# Mutating a nanobody against a plant cystatin domain

The target is a cystatin domain-containing protein from Pentapetalae: MAKGTLHQFTTFLTLLLLTVILFHSFQVNGLGGRIVGGRTKVKNVKSNQEIQQLGRYCVEEYNRGQQRFHHGSGGQRLSFDEVVEAETQVVSGIKYYLKISAVKPNGVPKNFDAVVVVKAWENYRELLNFSPSKNN

The starting binder is a 114-residue nanobody: QVQLVESGGGLVQAEGSLRLSCLVSGDYFGYSSMGWYRQAPGKQREFVARISVSGSTRYADSVRGRFTISKDNSKKTLYLQMGSLQPEDTAVYYCRLFPSYTYWGQGTQVTVSS

Predicted starting complex, target first:
């Protein structure tokens, strides 16, 4: 009983130290890009509530920017449909690469590519890029 | 193909002001978070300010309250209004689009005399 607990404790401490080291390295390098992990595909995206909520956040952030910087009718507002694909990458936090289905007013669903960084320990989210998918 | 052209630098007295501009070519303006970085001689390039896709802003602690980042989508231009300038703000200033573009343009020199 005690033997397994000590090994698990040592393993947990090692993982925690690696996490702290990666976190400090990402902070020193600013907004990422220089120290990154590989991109990992997310399974079961459509049923993943956290991913779907993140996709909705991206669409809402894009809409907010369109309204703020294009002082006119709000005819470019997108309605979030769903996230259809997602990948993650460890950076100065977790960078999400989302393929999002969203709808222009009176239009059909189209895909958009979004990049969003989340630093949960800082309660921080930022949409870095949101653009129409190139393969229309 | 995205090109970034910084301008607006120059020599200014301490406590003075400058406005930097970054003209962005290509179709990605308005789709990207954008920011300013600077590099003083002998130092690493450092973050200055960023404006998100939604217009939310972030600043380095050393410039908060003195610098304002903004953009004008119709002109495809990112701005940095710099006030209360100090000699420590002397650097080459660069603009950047996130996350897909790592090009650093030629930058624009800002020199603050005491």
């Amino acid at each position: 009983m005690a033997k397994g607990t000590l090994h698990q404790f040592t393993t947990f401490l090692t993982l925690l130290l690696l996490t702290v080291i990666l976190f400090h390295s990402f902070q020193v390098n600013g907004l990422g890009g220089r120290i990154v992990g590989g991109r990992t595909k997310v399974k079961n995206v459509k049923s993943n509530q956290e991913i779907q909520q993140l996709g909705r956040y991206c669409v809402e952030e894009y809409n907010r920017g369109q309204q703020r910087f294009h002082h006119g009718s709000g005819g470019q507002r997108l309605s979030f449909d769903e996230v259809v694909e997602a990948e993650t990458q460890v950076v100065s936090g977790i960078k999400y690469y989302l393929k999002i289905s969203a709808v222009k007013p009176n239009g059909v669903p189209k895909n958009f590519d979004a990049v969003v960084v989340v630093k949960a320990w800082e309660n921080y989210r930022e949409l870095l890029n949101f653009s129409p998918s190139k393969n229309n | 193909q995205v090109q970034l052209v910084e301008s607006g630098g120059g020599l200014v007295q301490a406590e003075g002001s400058l406005r930097l501009s970054c003209l962005v070519s290509g179709d990605y303006f308005g789709y990207s978070s954008m920011g300013w970085y600077r590099q003083a001689p002998g130092k690493q390039r450092e973050f200055v300010a960023r404006i998100s896709v939604s217009g939310s802003t972030r600043y380095a602690d050393s410039v908060r309250g003195r610098f304002t980042i903004s953009k004008d989508n119709s002109k495809k231009t990112l701005y940095l209004q710099m006030g209360s300038l100090q000699p420590e703000d002397t650097a080459v200033y660069y603009c950047r689009l996130f996350p897909s573009y790592t090009y650093w343009g030629q930058g624009t020199q800002v020199t603050v005399s005491s």

The target's site combines a helical face, including E61, Y62, R68 and F69, with strands, notably the stretch from Y124 to P132. The binder's CDR1 loop runs along that stretch, CDR2 reaches both regions, and CDR3 lies near the target's V115.

Every structure and binding effect here comes from computation, with nothing measured. Each trial mutates the baseline, the best design so far. Numbering is sequential along each chain, without an antibody scheme.

## Trial 1: Y28→E and S54→Q

Calculations indicate that this pair strongly disfavors binding. Y28, in CDR1, has no stable contact, while S54, in CDR2, hydrogen-bonds to the target's E61. Glutamine may be too long there, but the variant has no reliable pose to check. The baseline stays.

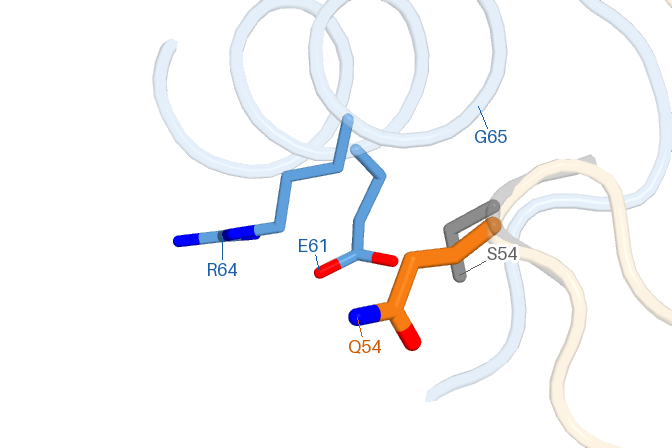
S54→Q near the target's E61, R64 and G65, with the old side chain gray, the new one orange and the target's residues blue. Here and below, any dashes link polar atoms that lie close in one sampled model; the text follows the consensus of the predictions, so the two can differ.

## Trial 2: Y31→E and G55→P

The predicted effect on binding is very unfavorable. Y31 rests against the target's Y62, F130, S131 and P132, and G55's backbone hydrogen-bonds to the target's R68. Losing an aromatic ring or stiffening CDR2 could each hurt, though the variant cannot be placed confidently. Both are dropped.

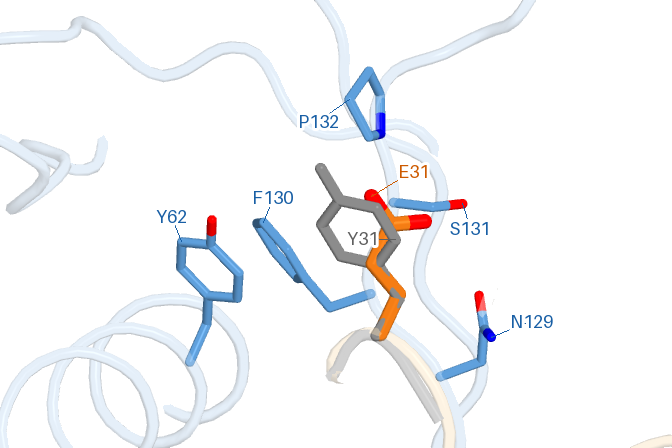
Y31→E, laid onto the earlier design's pose, with the target's Y62 and N129 to P132.

## Trial 3: Y28→F and S54→G

Built from the baseline, this variant is predicted to bind about equally well. Position 28 stays out of contact. Glycine gives up serine's hydrogen bond to the target's E61 and only grazes the helix, suggesting that bond is dispensable. The baseline is unchanged.

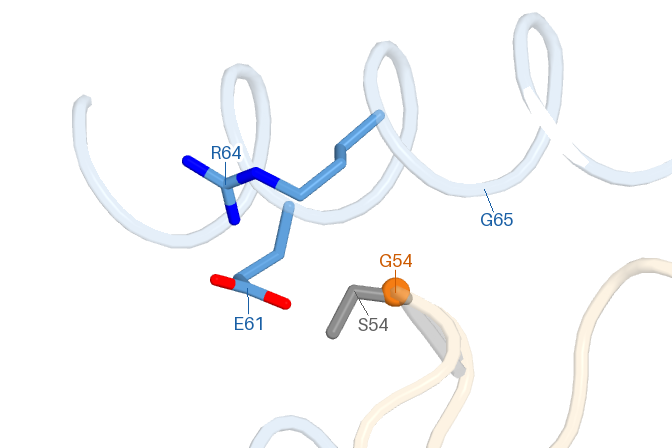
S54→G beside the target's E61, R64 and G65.

## Trial 4: I51→R and S54→N

Against the target, this variant shows a loss in computed affinity. I51, in CDR2, brushes the target's F69, and S54 bonds to its E61. No dependable pose emerges, so the cause is uncertain, though both replacements of S54 with larger residues come in losing pairs. Neither mutation is kept.

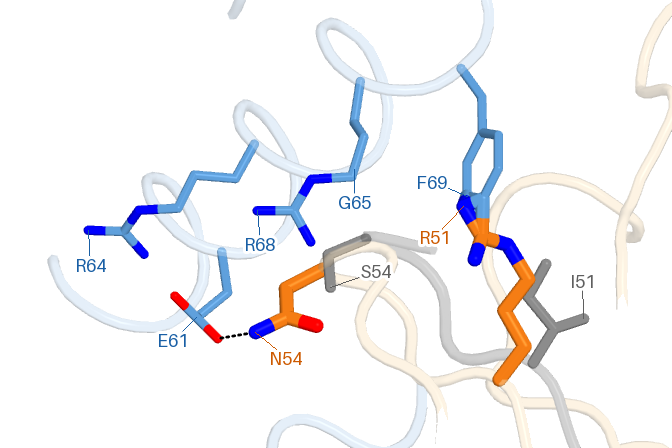
S54→N and I51→R with the target's E61, R64, G65, R68 and F69.

## Trial 5: Y28→I and P99→A

Once these mutations are introduced, the modelled interaction strengthens greatly. I28 now skims the target's N129. In CDR3, proline lay against the target's V115, L128 and N129, while alanine leans only on N129. The contacts don't explain the gain, though removing proline's ring may let the loop settle better. The pair becomes the baseline.

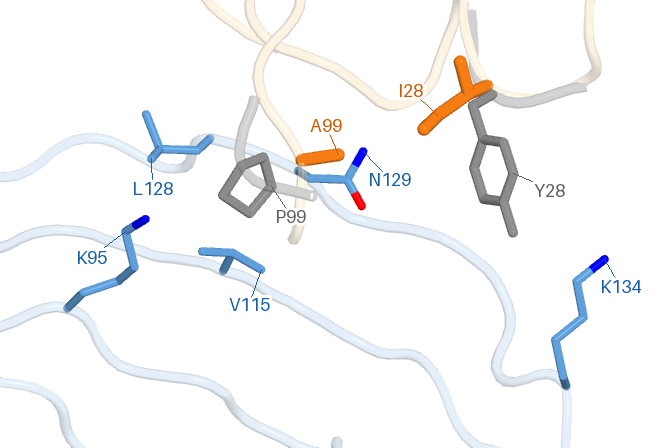
P99→A and Y28→I with the target's K95, V115, L128, N129 and K134.

## Trial 6: S52→L and T102→S

Calculations indicate that these mutations favor complex formation. In CDR2, serine only grazed the target's E126, whereas leucine sits against it, plausibly covering the nonpolar part of that side chain. Position 102, in CDR3, makes no lasting contact either way. G55's bond to the target's R68 and A99's packing against its N129 are lost. Both mutations are carried forward.

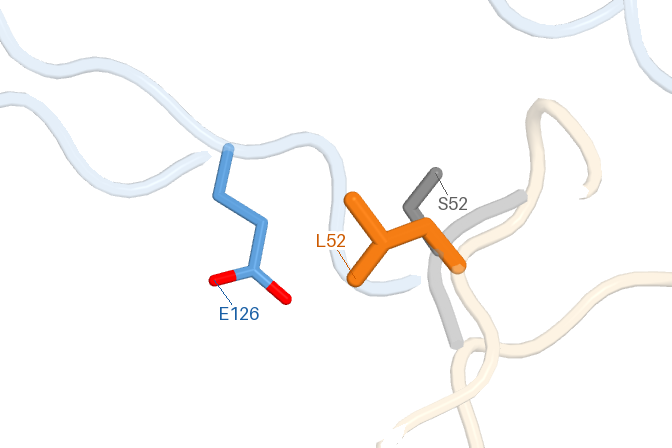
S52→L next to the target's E126.

## Trial 7: S32→R and S33→T

The computed effect of this CDR1 pair is strongly unfavorable. R32 leans on the target's N129 without serine's hydrogen bond. T33 keeps its backbone pairing with the target's L128 but trades a bond to E126 for one to L127's backbone. The binder's Y31 also loses its bond to N129. Larger side chains may disturb this close fit, and the baseline stays.

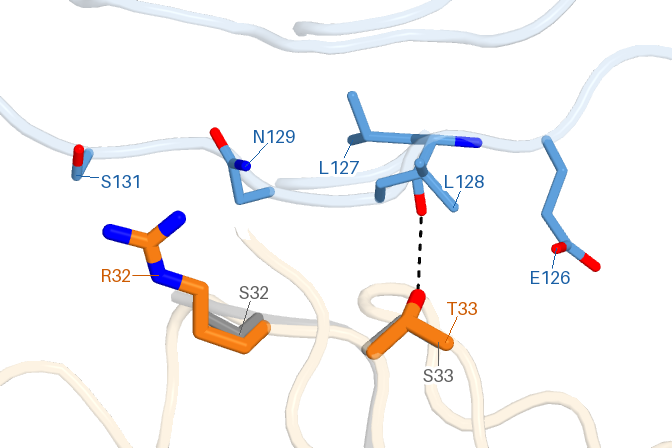
S33→T and S32→R along the target's E126 to N129 and S131.

## Trial 8: Y31→D and G55→V

This variant is predicted to be a weaker binder than the baseline. D31 still touches the target's Y62, keeps the backbone pairing with F130 and gains a hydrogen bond to Q66, but loses the N129 bond and the packing along F130 to P132. V55 presses against the target's G65. The new contacts apparently don't compensate, and both mutations are dropped.

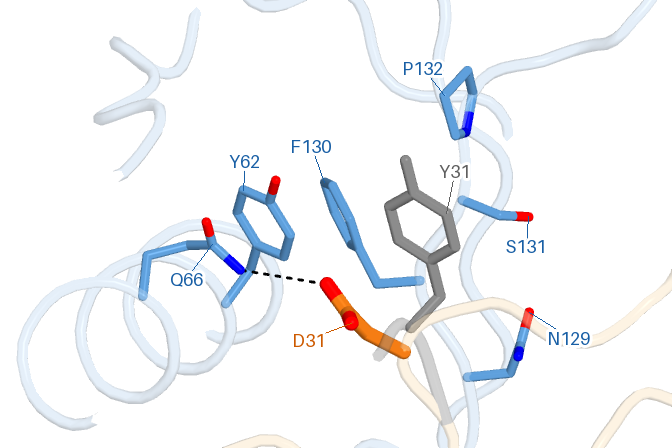
Y31→D with the target's Y62, Q66 and N129 to P132.

## Trial 9: S33→Y and S100→W

Here the model gives a large loss in affinity. S33 lies tight against the target's L128, and S100, in CDR3, is just within reach of its K95, Y97 and V115. Two bulky rings may overcrowd the interface, but there is no trustworthy pose to show it. The baseline holds.

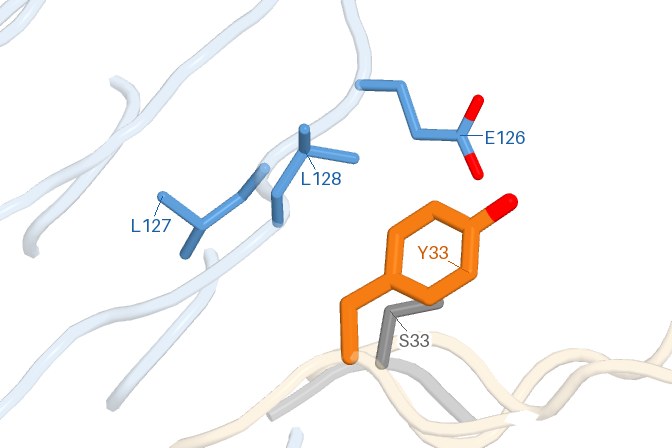
S33→Y beside the target's E126, L127 and L128.

## Trial 10: Y31→F and L52→I

With these mutations in place, the predicted interaction weakens. F31 keeps tyrosine's contacts, and I52 still meets the target's E126. The binder's S33 and G55 even gain bonds to the target's L127 and R68, respectively. The contacts don't explain the loss; the missing hydroxyl or isoleucine's branching could matter. Neither is kept.

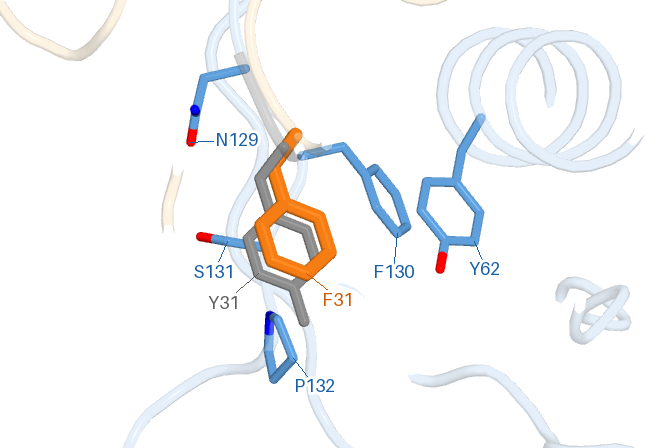
Y31→F with the target's Y62 and N129 to P132.

## Trial 11: S32→A and R58→E

Calculations indicate that this pair strongly disfavors the complex. A32 loses serine's hydrogen bond to the target's N129. In CDR2, R58 had a hydrogen bond to the target's Y124 and a salt bridge with its E126; glutamate makes neither and may repel E126. The binder's Y31 and S33 also lose bonds, despite new ones involving backbone at S33 and F98. The baseline stays.

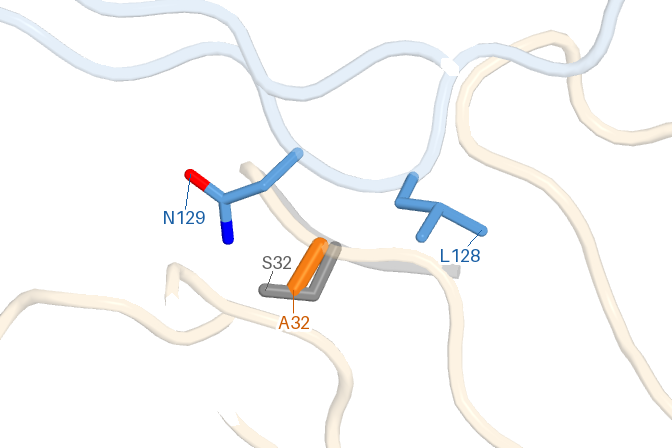
S32→A near the target's L128 and N129.

## Trial 12: L52→I and A99→L

The modelled effect on binding is very unfavorable. I52 still lies against the target's E126, and L99 makes firmer contact with the target's N129 than alanine did. The binder's S33 swaps its E126 bond for one to L127's backbone. Isoleucine is in both losing pairs that try it, and position 99 may prefer a small residue, but neither effect is isolated. Both are dropped.

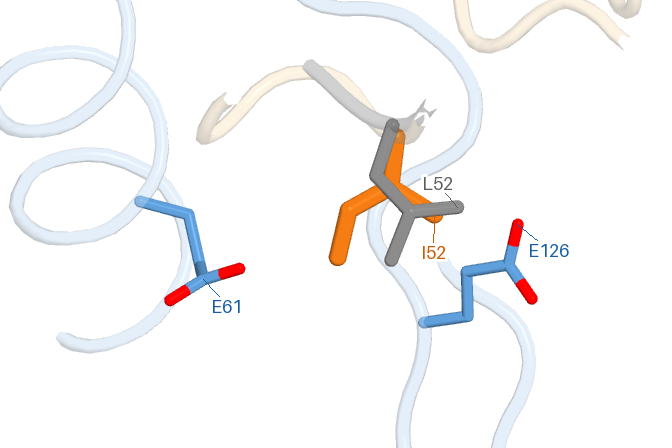
L52→I with the target's E61 and E126.

## Trial 13: G55→E and F98→I

Relative to the baseline, this variant is predicted to be a much weaker binder. E55 rests against the target's R68 without forming a salt bridge. In CDR3, I98 touches the target's L128, as phenylalanine did. The binder's N73 gains contact with the target's F69, while S33 loses its E126 bond. CDR2 may need glycine's flexibility, or L128 the larger ring. The baseline is unchanged.

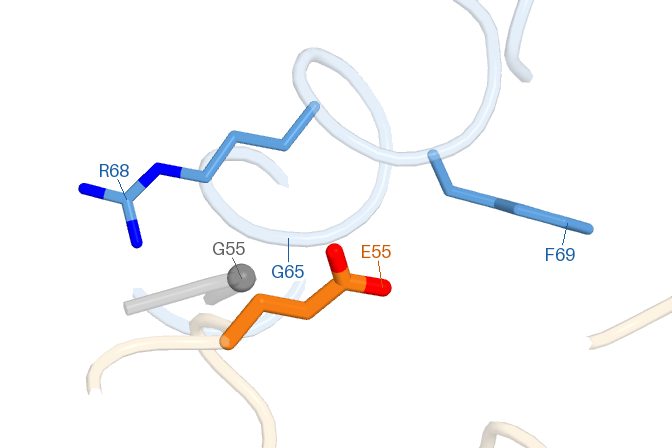
G55→E beside the target's G65, R68 and F69.

## Trial 14: G30→D and R58→K

This variant shows a gain in computed affinity. Position 30, in CDR1, remains out of steady contact. K58 gives up arginine's bonds to the target's Y124 and E126 and only skims both, so the contacts don't explain the gain. Lysine keeps the positive charge, which may matter more near E126 than a particular salt bridge. The pair becomes the baseline.

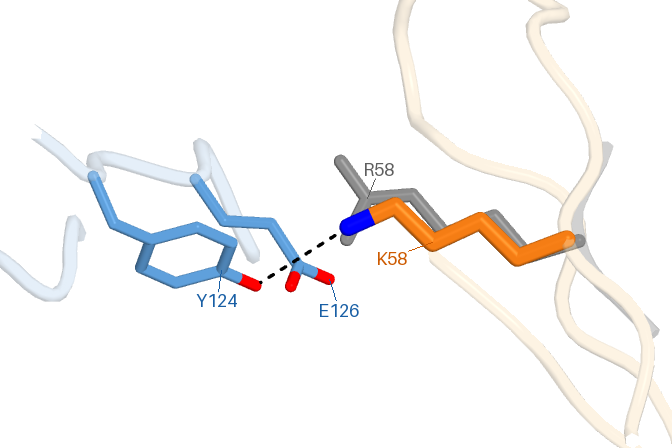
R58→K near the target's Y124 and E126.

## Trial 15: M34→L and S56→R

Once this pair is introduced, the predicted interaction remains about the same. Position 34, in CDR1, stays clear of the target. In CDR2, R56 loses serine's hydrogen bond to the target's R68, and S54's backbone bond to R68 goes too. Those bonds appear expendable here, and the baseline stays.

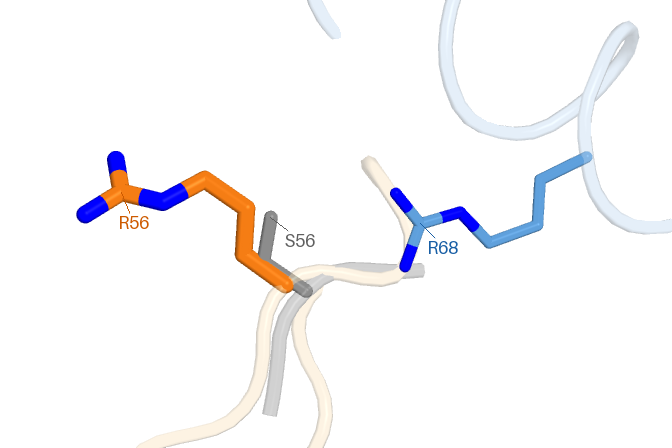
S56→R next to the target's R68.

## Trial 16: Y31→L and S56→N

Calculations indicate that these mutations disfavor binding. N56 preserves the hydrogen bond to the target's R68. L31 retains its backbone bonds and contact with the target's S131, but no longer covers F130 and P132, which suggests that the ring's broad surface is missed. Neither is kept.

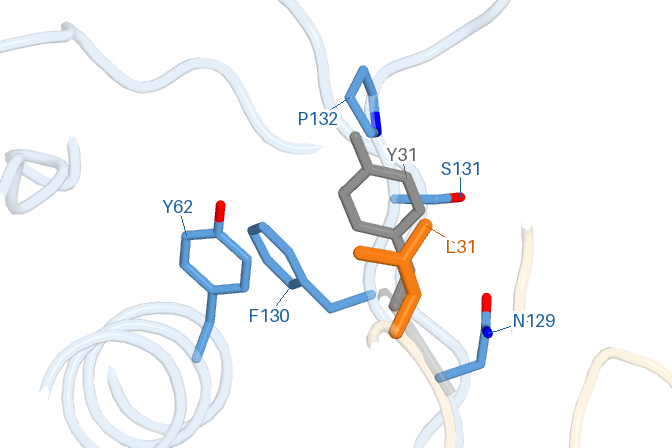
Y31→L with the target's Y62 and N129 to P132.

## The final design

The best design comes from trial 14 and carries Y28→I, G30→D, S52→L, R58→K, P99→A and T102→S. It is predicted to bind far better than the start, with a confidently modelled interface.

Its sequence is: QVQLVESGGGLVQAEGSLRLSCLVSGDIFDYSSMGWYRQAPGKQREFVARILVSGSTKYADSVRGRFTISKDNSKKTLYLQMGSLQPEDTAVYYCRLFASYSYWGQGTQVTVSS

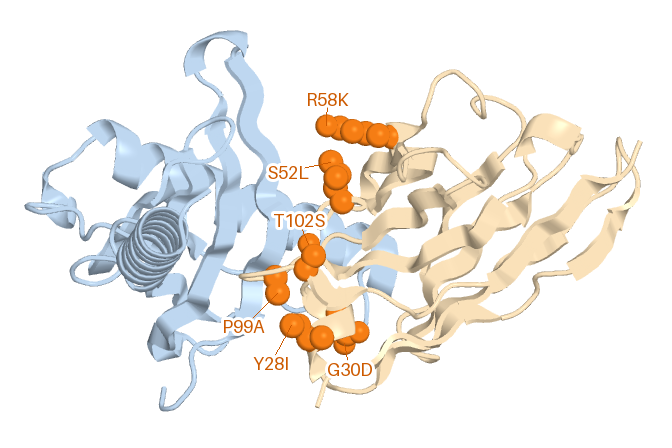
The whole final complex, with the target pale blue, the binder pale orange and the side chains that differ from the start as orange spheres.

## What this target wants

The predictions favor a CDR1 whose backbone pairs with the target's L128 and F130. They favor tyrosine at binder position 31 to cover the target's F130 to P132, and small serines at 32 and 33, with S32 hydrogen-bonding to the target's N129.

Around the target's E126, the favored binder has R50 for a salt bridge, L52 for packing and a positive residue at 58. Its nonpolar V53 and F98 meet the target's L127 and L128, while I51, K71 and N73 lie against the target's F69. The polar contacts from binder positions 54 and 56 to the helix seem more negotiable.

The predictions argue against replacing Y31 or G55, enlarging positions 32, 33 or 54, and using isoleucine at 52, glutamate at 58 or anything bulkier than alanine at 99. Since every trial changes two residues, each single-position preference remains an inference.